Swapping side chains on a minibinder for an N-acetyltransferase domain-containing protein

The target is an N-acetyltransferase domain-containing protein with this sequence: MTEYKDSLAESFKAGVTTVRNDKFHRYELHVDGELAVISQFLDKPGHIDFIHTETKPQFNGQGLAKVLAHFALDDVVASGKRIIPHCPYIAAYLKKHEGYEQDVDWPAEMPVGEPDNE

The starting minibinder is: QTEQDRILRAIVRAFRRAGIRLTTPQLYLAYAYVDQERDPEARRREIRALIAKFQRLQRKHPGGFSFFDLPQ

Predicted structure:
């Protein structure tokens, strides 16, 4: 299991932790030990393919999915892999935040919606 | 990957026989559970257990249930 903490994620809010969970093929954000946000992925040769991002409803509107996206994308790049943003939330995040352009392989059919803030 | 595709197809077929259509996120959550089993019979048991859990949640939440209501 490749769980480890990113000190940047911890600096945003007390009780927030971010981890990569390879057993469940997802990045996770926990608030006071409660699973609050997930970003599901497939681990492919040379790529992390982001499938879906979802926030638990009681944690909506707190900017937590953005925190997880930042952690997840930095972790993928640090691992030497490229990003496929099939996930609408990750795709939207990448359009709003510079710095990942050279690490992204956009799918042939582009996500068209706003981020799915649950 | 061929093994990943086999597992995904097995899940889809089994859930379809049970009358359950999985969303993409539900499929990949199920995959995570099934992929943890290396033995084919253990995988089949896990798929059946997941179907039973989905059927219980569908009965409990006839209007639908969220991703977070699923076993994690």
């Amino acid at each position: 299991m490749t769980e480890y903490k990113d000190s940047l994620a911890e600096s945003f809010k007390a009780g927030v932790t971010t981890v990569r969970n390879d057993k469940f093929h997802r990045y996770e954000l926990h608030v006071d030990g409660e699973l609050a946000v997930i970003s599901q992925f497939l681990d492919k040769p040379g790529h992390i393919d982001f499938i879906h991002t979802e926030t638990k409803p009681q944690f909506n509107g707190q900017g937590l999915a953005k925190v997880l996206a930042h952690f997840a994308l930095d972790d993928v790049v640090a691992s030497g892999k490229r990003i496929i943003p099939h996930c609408p939330y990750i795709a939207a995040y990448l359009k709003k935040h510079e710095g990942y352009e050279q690490d992204v392989d956009w799918p042939a059919e582009m996500p068209v919606g706003e981020p799915d803030n649950e | 990957q061929t093994e990943q595709d086999r597992i995904l197809r097995a899940i889809v077929r089994a859930f379809r026989r049970a009358g359950i259509r999985l969303t993409t996120p539900q499929l990949y959550l199920a995959y995570a559970y099934v992929d943890q089993e290396r033995d084919p019979e253990a995988r089949r048991r896990e798929i059946r257990a997941l179907i039973a859990k989905f059927q219980r949640l569908q009965r409990k939440h006839p209007g639908g249930f969220s991703f977070f209501d699923l076993p994690q």

Every structure here is a prediction, and every verdict on binding is calculated from those structures rather than measured.

What happens when the binder takes Q4K, where Q4 in helix 1 rests on target L42, and F68M, where F68 in the tail loop lies against target L35, A36, E54, T55 and K56? Predicted binding is much weaker than for the starting design, our current lead. The mutant cannot be placed reliably, so contacts cannot tell us which swap is responsible.

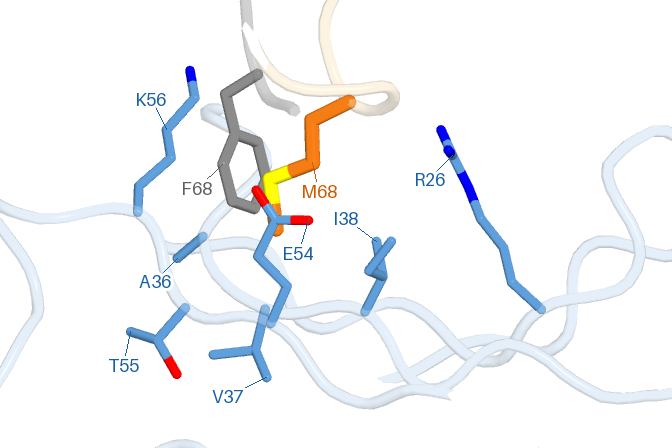
F68M near target A36, E54, T55 and K56, with the old side chain gray, the new one orange and target residues blue. Throughout, dashed lines are the polar contacts of just the one model drawn; the description keeps to bonds found in a majority of the models.

Suppose F68M is paired instead with A32K, replacing a helix 2 alanine that touches target F24? The calculation strongly disfavors this mutant and finds no dependable pose. A long, charged lysine may suit that aromatic neighbor poorly, though F68M could also be the cause.

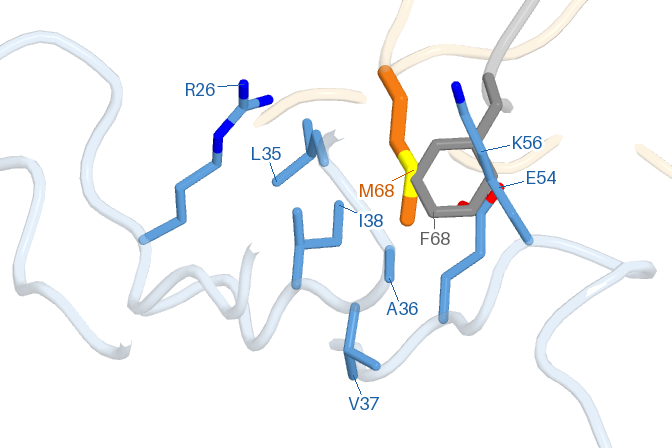
F68M beside target L35, A36, E54 and K56.

How about Q4F, at the contact with target L42, plus P25L? P25 in helix 2 leans on target H52, and its backbone hydrogen-bonds to target Q40. Predicted binding is weaker, and the binder's placement is uncertain. Proline's compact, rigid ring may position that backbone in a way leucine cannot.

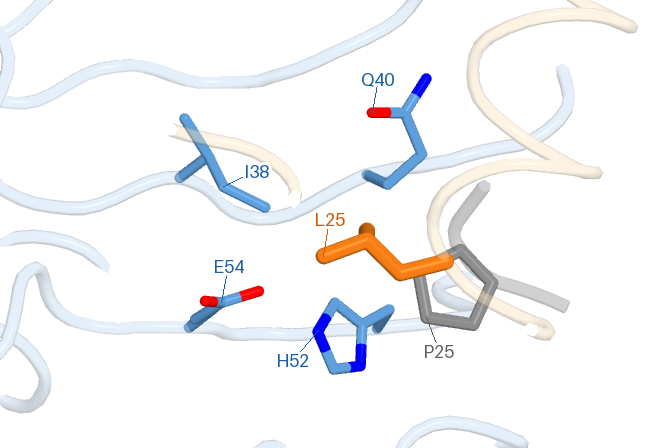
P25L near target Q40 and H52.

What if P25R changes that same proline while Q72T replaces the last residue, which hydrogen-bonds to target R26 and touches target L35? Binding is predicted to be far weaker. No trustworthy complex emerges, but the proline's rigidity is again gone, and threonine may be too short to reach the arginine.

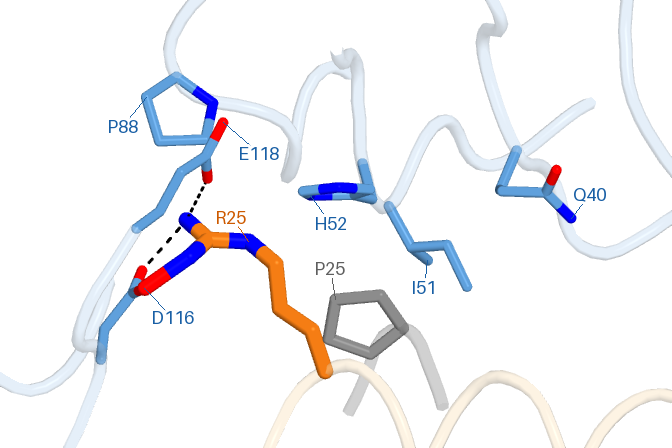
P25R among target Q40, I51, H52 and D116.

How does the binder fare with P25I and A32I, putting isoleucines where it met target Q40 and H52 and target F24? The mutant is disfavored by the calculation. Its pose is unresolved, so one can only suspect that branched side chains crowd sites where compact ones sat.

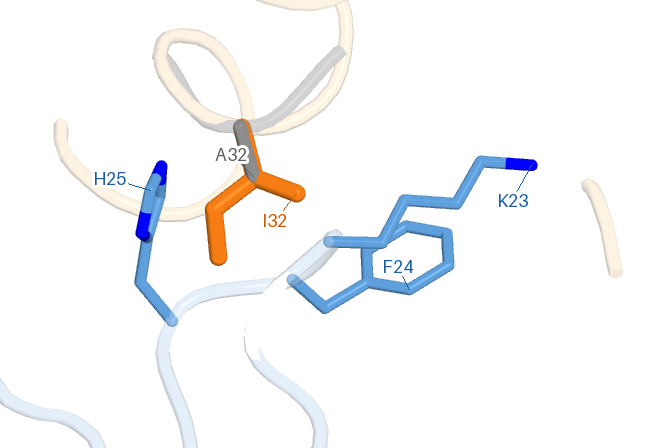
A32I, laid onto the earlier design's pose, beside target K23, F24 and H25.

What comes of combining Q4F, next to target L42, with Y28N, where the helix 2 tyrosine covers target L42 and I51? Predicted binding weakens sharply, with no convincing arrangement of the chains. A small, polar asparagine would probably leave those hydrophobic residues exposed, although its effect is not isolated.

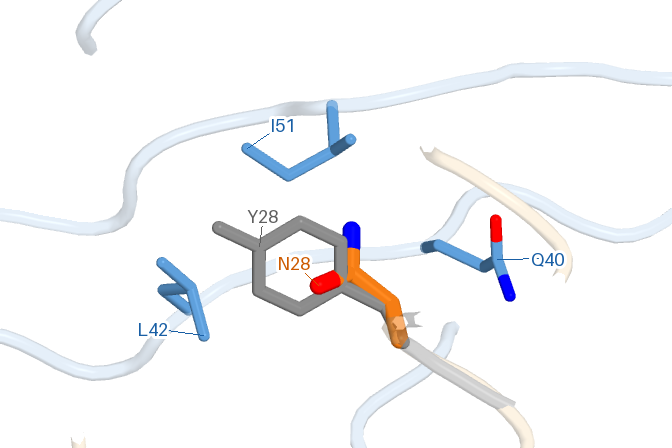
Y28N, laid onto the earlier design's pose, near target Q40, L42 and I51.

Y31 of helix 2 presses against target H25, and its neighbor D35 hydrogen-bonds to that histidine, so what do Y31W and D35P do? They give weaker predicted binding and an uncertain pose. Proline lacks the aspartate's hydrogen-bonding group and may disturb the helix, while tryptophan demands extra room.

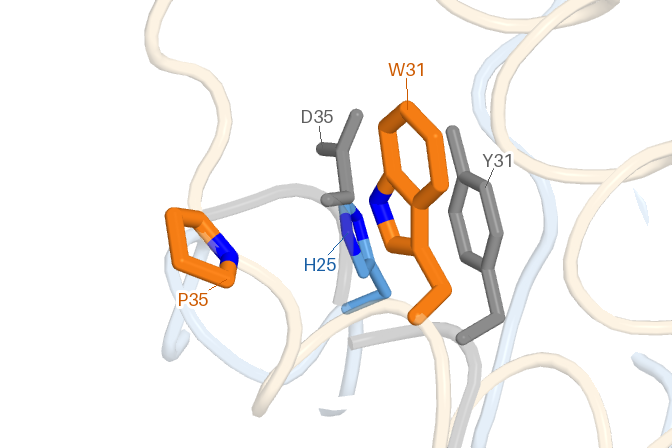
Y31W and D35P beside target H25.

Helix 2 also meets target F24 through L29 and target K23 through Q36, so how do the acidic swaps L29E and Q36D perform? The calculation disfavors the pair and cannot dock the mutant with confidence. Any attraction to the lysine may be outweighed by putting a charge against the phenylalanine.

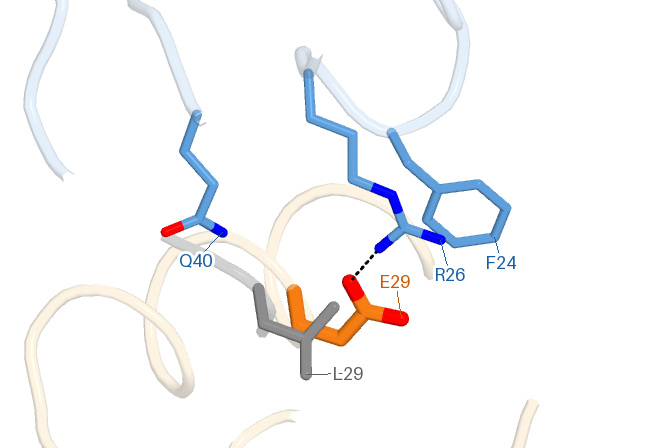
L29E near target F24, R26 and Q40.

What about F68K and Q72N in the tail, where F68 spans the target patch around L35 and E54, and Q72 bonds to target R26? Expected binding is much weaker. There is no reliable pose to explain why, though shortening the glutamine could cost its hydrogen bond.

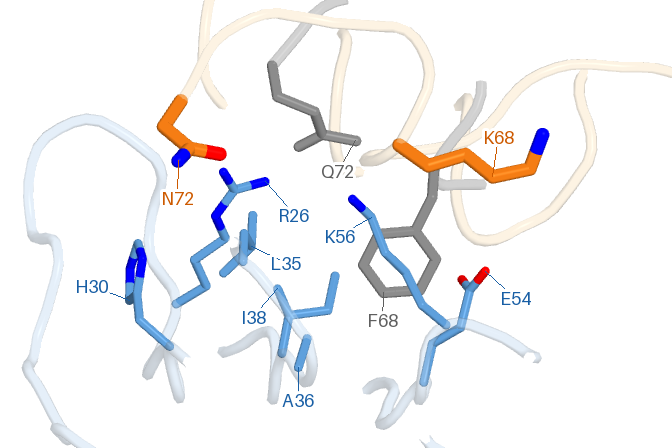
F68K and Q72N near target R26, L35, E54 and K56.

What follows from enlarging the aromatics with Y28W, over target L42 and I51, and F68Y, on the target patch from L35 to K56? This mutant is heavily disfavored by the calculation, and its position is undetermined. Keeping a ring is apparently not enough, and size or polarity may matter at one or both sites.

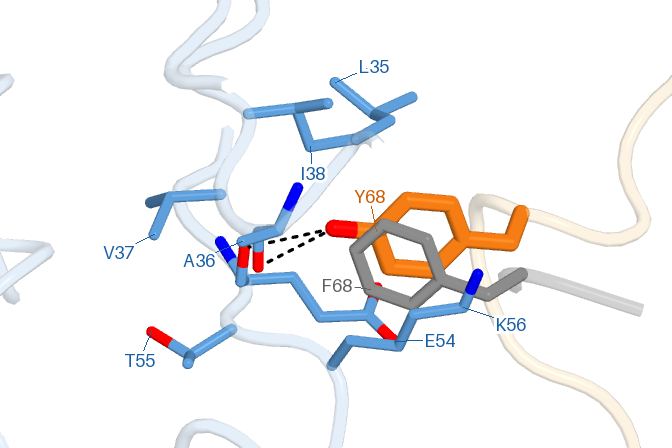
F68Y beside target L35, A36, E54, T55 and K56.

What is the effect of T24R, where the helix 2 threonine only grazes target I51, together with F68G, which removes the ring from that same tail contact? Predicted binding is stronger, and this mutant becomes the current lead, carrying both swaps forward. R24 now lies along target I51. G68 merely brushes target K56, but binder F67 picks up target L35 and K56. Arginine's reach plausibly helps while the neighboring ring compensates for the lost one, though the swaps are not tested separately.

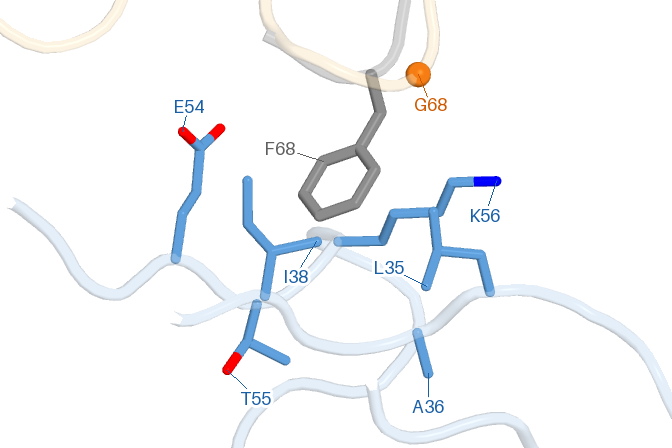
F68G near target L35, E54, T55 and K56.

In this lead, Q4 touches target L42 and hydrogen-bonds to the backbone of target D43, while Q72 bonds to target R26, so what do Q4N and Q72Y bring? Far weaker binding is predicted. N4 only skims target L42 and K44, and Y72 settles against target F24 and L35. Both hydrogen bonds are gone, and the added aromatic contact seemingly cannot repay them.

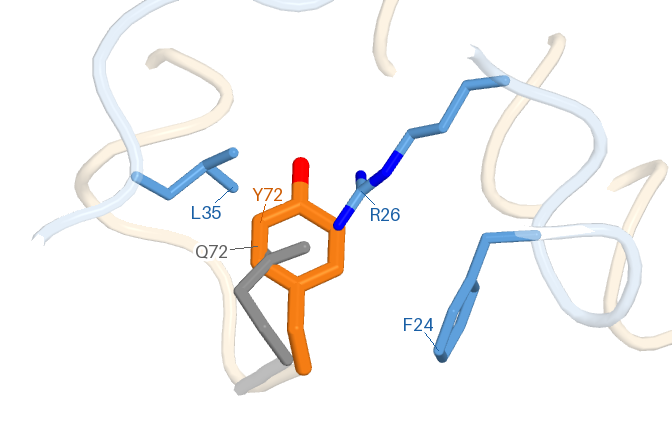
Q72Y among target F24, R26 and L35.

With L29 now in only faint contact with target R26 and Q40, and G68 with target K56, what do L29F and G68F achieve? The calculation favors this mutant, which becomes the current lead with both swaps kept. F29 meets target F24, F68 covers target L35, E54, T55 and K56, and A32 gains target H25. In exchange, Y33 leaves target F24, F67 leaves target L35, and D35 loses its hydrogen bond to target H25. The new rings probably bury enough surface to outweigh those losses.

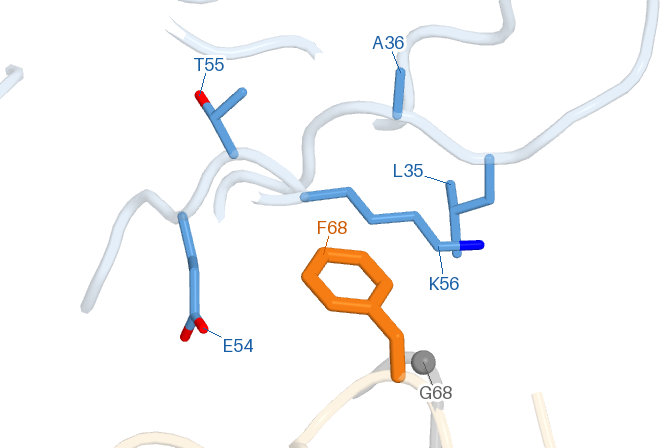
G68F beside target L35, E54, T55 and K56.

How does the lead respond to L27I, at a light helix 2 contact with target V112 and G113, and A32L, where alanine nestles against target F24 and H25? Predicted binding falls steeply. The binder shifts, leaving I27 without a lasting contact and L32 against target H25 and L42. The tail finds new contacts, but Q4 and P25 lose their hydrogen bonds and R24 leaves target I51. Extra bulk at 32 may pry the helix away, consistent with the lysine and isoleucine mutants.

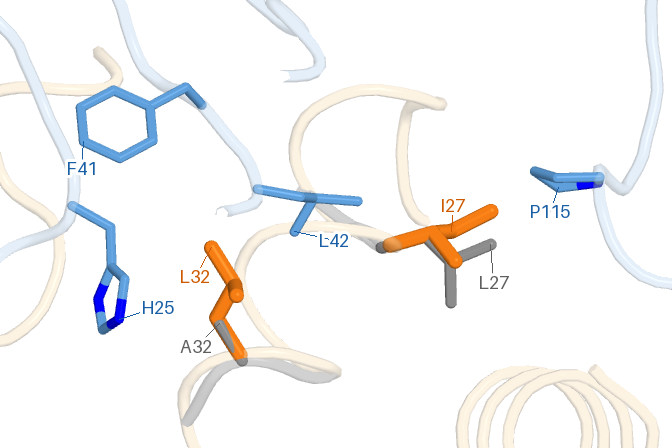
A32L and L27I, with the old binder laid onto the new pose, near target H25, L42 and P115.

What do R24H and Y31N do, given that R24 lies against target I51 and P115 and shares a backbone-to-backbone hydrogen bond with target E114, while Y31 touches target H25 and L42? The calculation strongly disfavors them and yields no credible pose. Both replacements are shorter and probably give up packing surface.

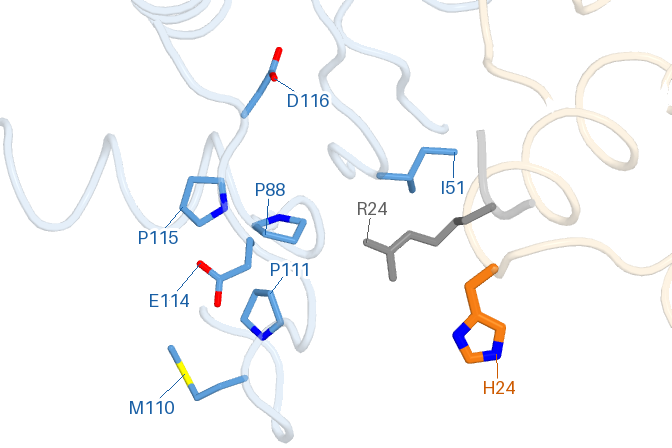
R24H near target I51, E114, P115 and D116.

How do F29Y, at the ring facing target F24, and D35T, at the aspartate touching target H25, compare with the lead? Predicted binding is weaker. Y29 keeps its partner, whereas T35 holds no consistent contact. Losing the histidine is the visible change, but the added hydroxyl on Y29 could also carry a cost.

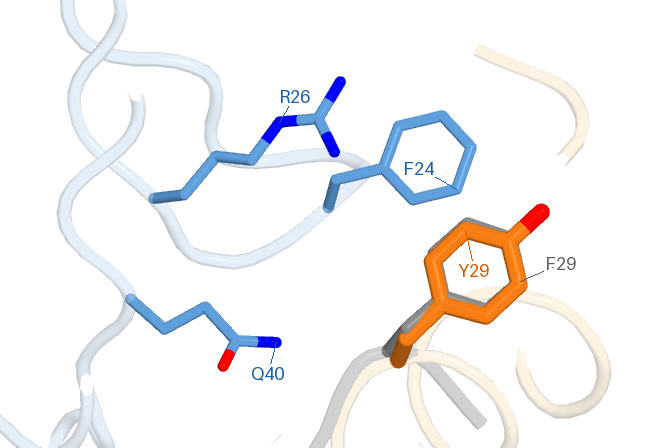
F29Y beside target F24, R26 and Q40.

What results from D5L, where the helix 1 aspartate just reaches target V112, and F68Y, at the ring on target L35, E54, T55 and K56? Computed binding is much weaker. L5 only brushes target V112 and G113. Y68 keeps most of the ring's contacts and hydrogen-bonds to the backbone of target A36, I38 and E54. Yet Q4 loses its bond to target D43, R24 leaves target I51, and Q72 leaves target L35. Satisfying the hydroxyl may pull the rest of the binder out of register.

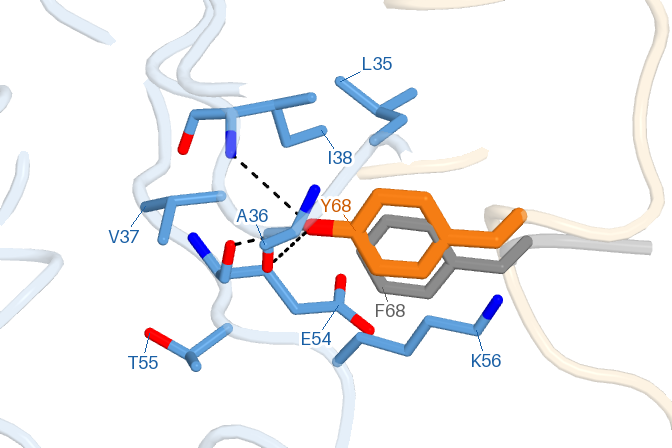
F68Y near target A36, I38, E54 and K56.

And if D5H, at that marginal contact with target V112, accompanies F68G, stripping the ring from the target's L35 and E54 patch? The mutant is strongly disfavored by the calculation. Neither new residue stays in contact, and the pose moves. F67 takes over target L35, E54 and T55, but R24 loses target I51 and Q72 loses target L35. Since glycine also appeared in a favored mutant, its effect probably depends on the accompanying residues.

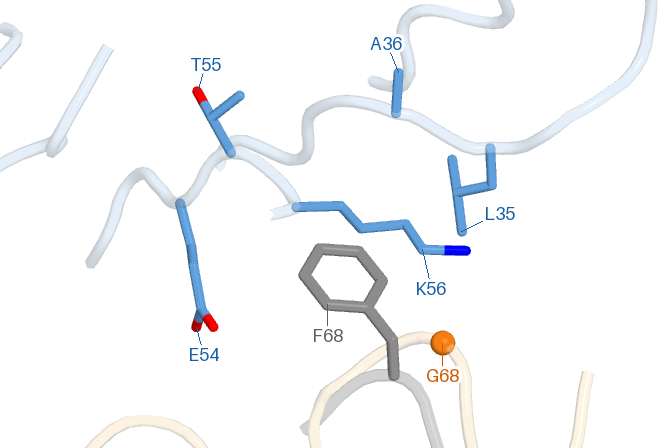
F68G beside target L35, E54, T55 and K56.

The best design overall is the mutant made with L29F and G68F. It differs from the start only by T24R and L29F, and has much stronger predicted binding and a confidently modelled interface: QTEQDRILRAIVRAFRRAGIRLTRPQLYFAYAYVDQERDPEARRREIRALIAKFQRLQRKHPGGFSFFDLPQ

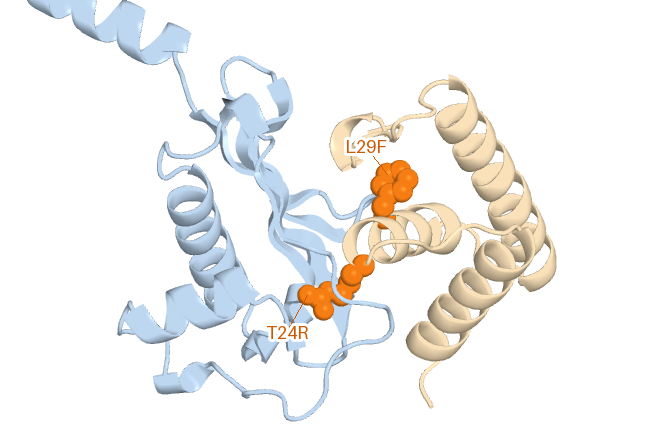
The final complex, with the target pale blue, the binder pale orange and side chains that differ from the start as orange spheres.

The predictions favor a binder whose second helix carries the interface: a long arginine at 24 along target I51 and P115, proline at 25 by target Q40 and H52, tyrosines at 28 and 31 over target L42 and its neighbors, phenylalanine at 29 against target F24, and a small alanine at 32 beside aspartate 35 at target H25. At the ends, they favor glutamines at 4 and 72, hydrogen-bonding to target D43 and R26, and phenylalanines at 67 and 68 on the target's strands around I38 and L35. In the final model, binder L8, R9 and Y28 also meet target V112, and binder R21 forms a salt bridge with target E114.

Because swaps always come in pairs, the warnings are inferences: the predictions discourage bulk at 32, replacing P25, shrinking Y28 or Y31, charge at 29, and methionine, lysine or tyrosine at 68. New local contacts appear to be worth little when they unseat the rest of the interface.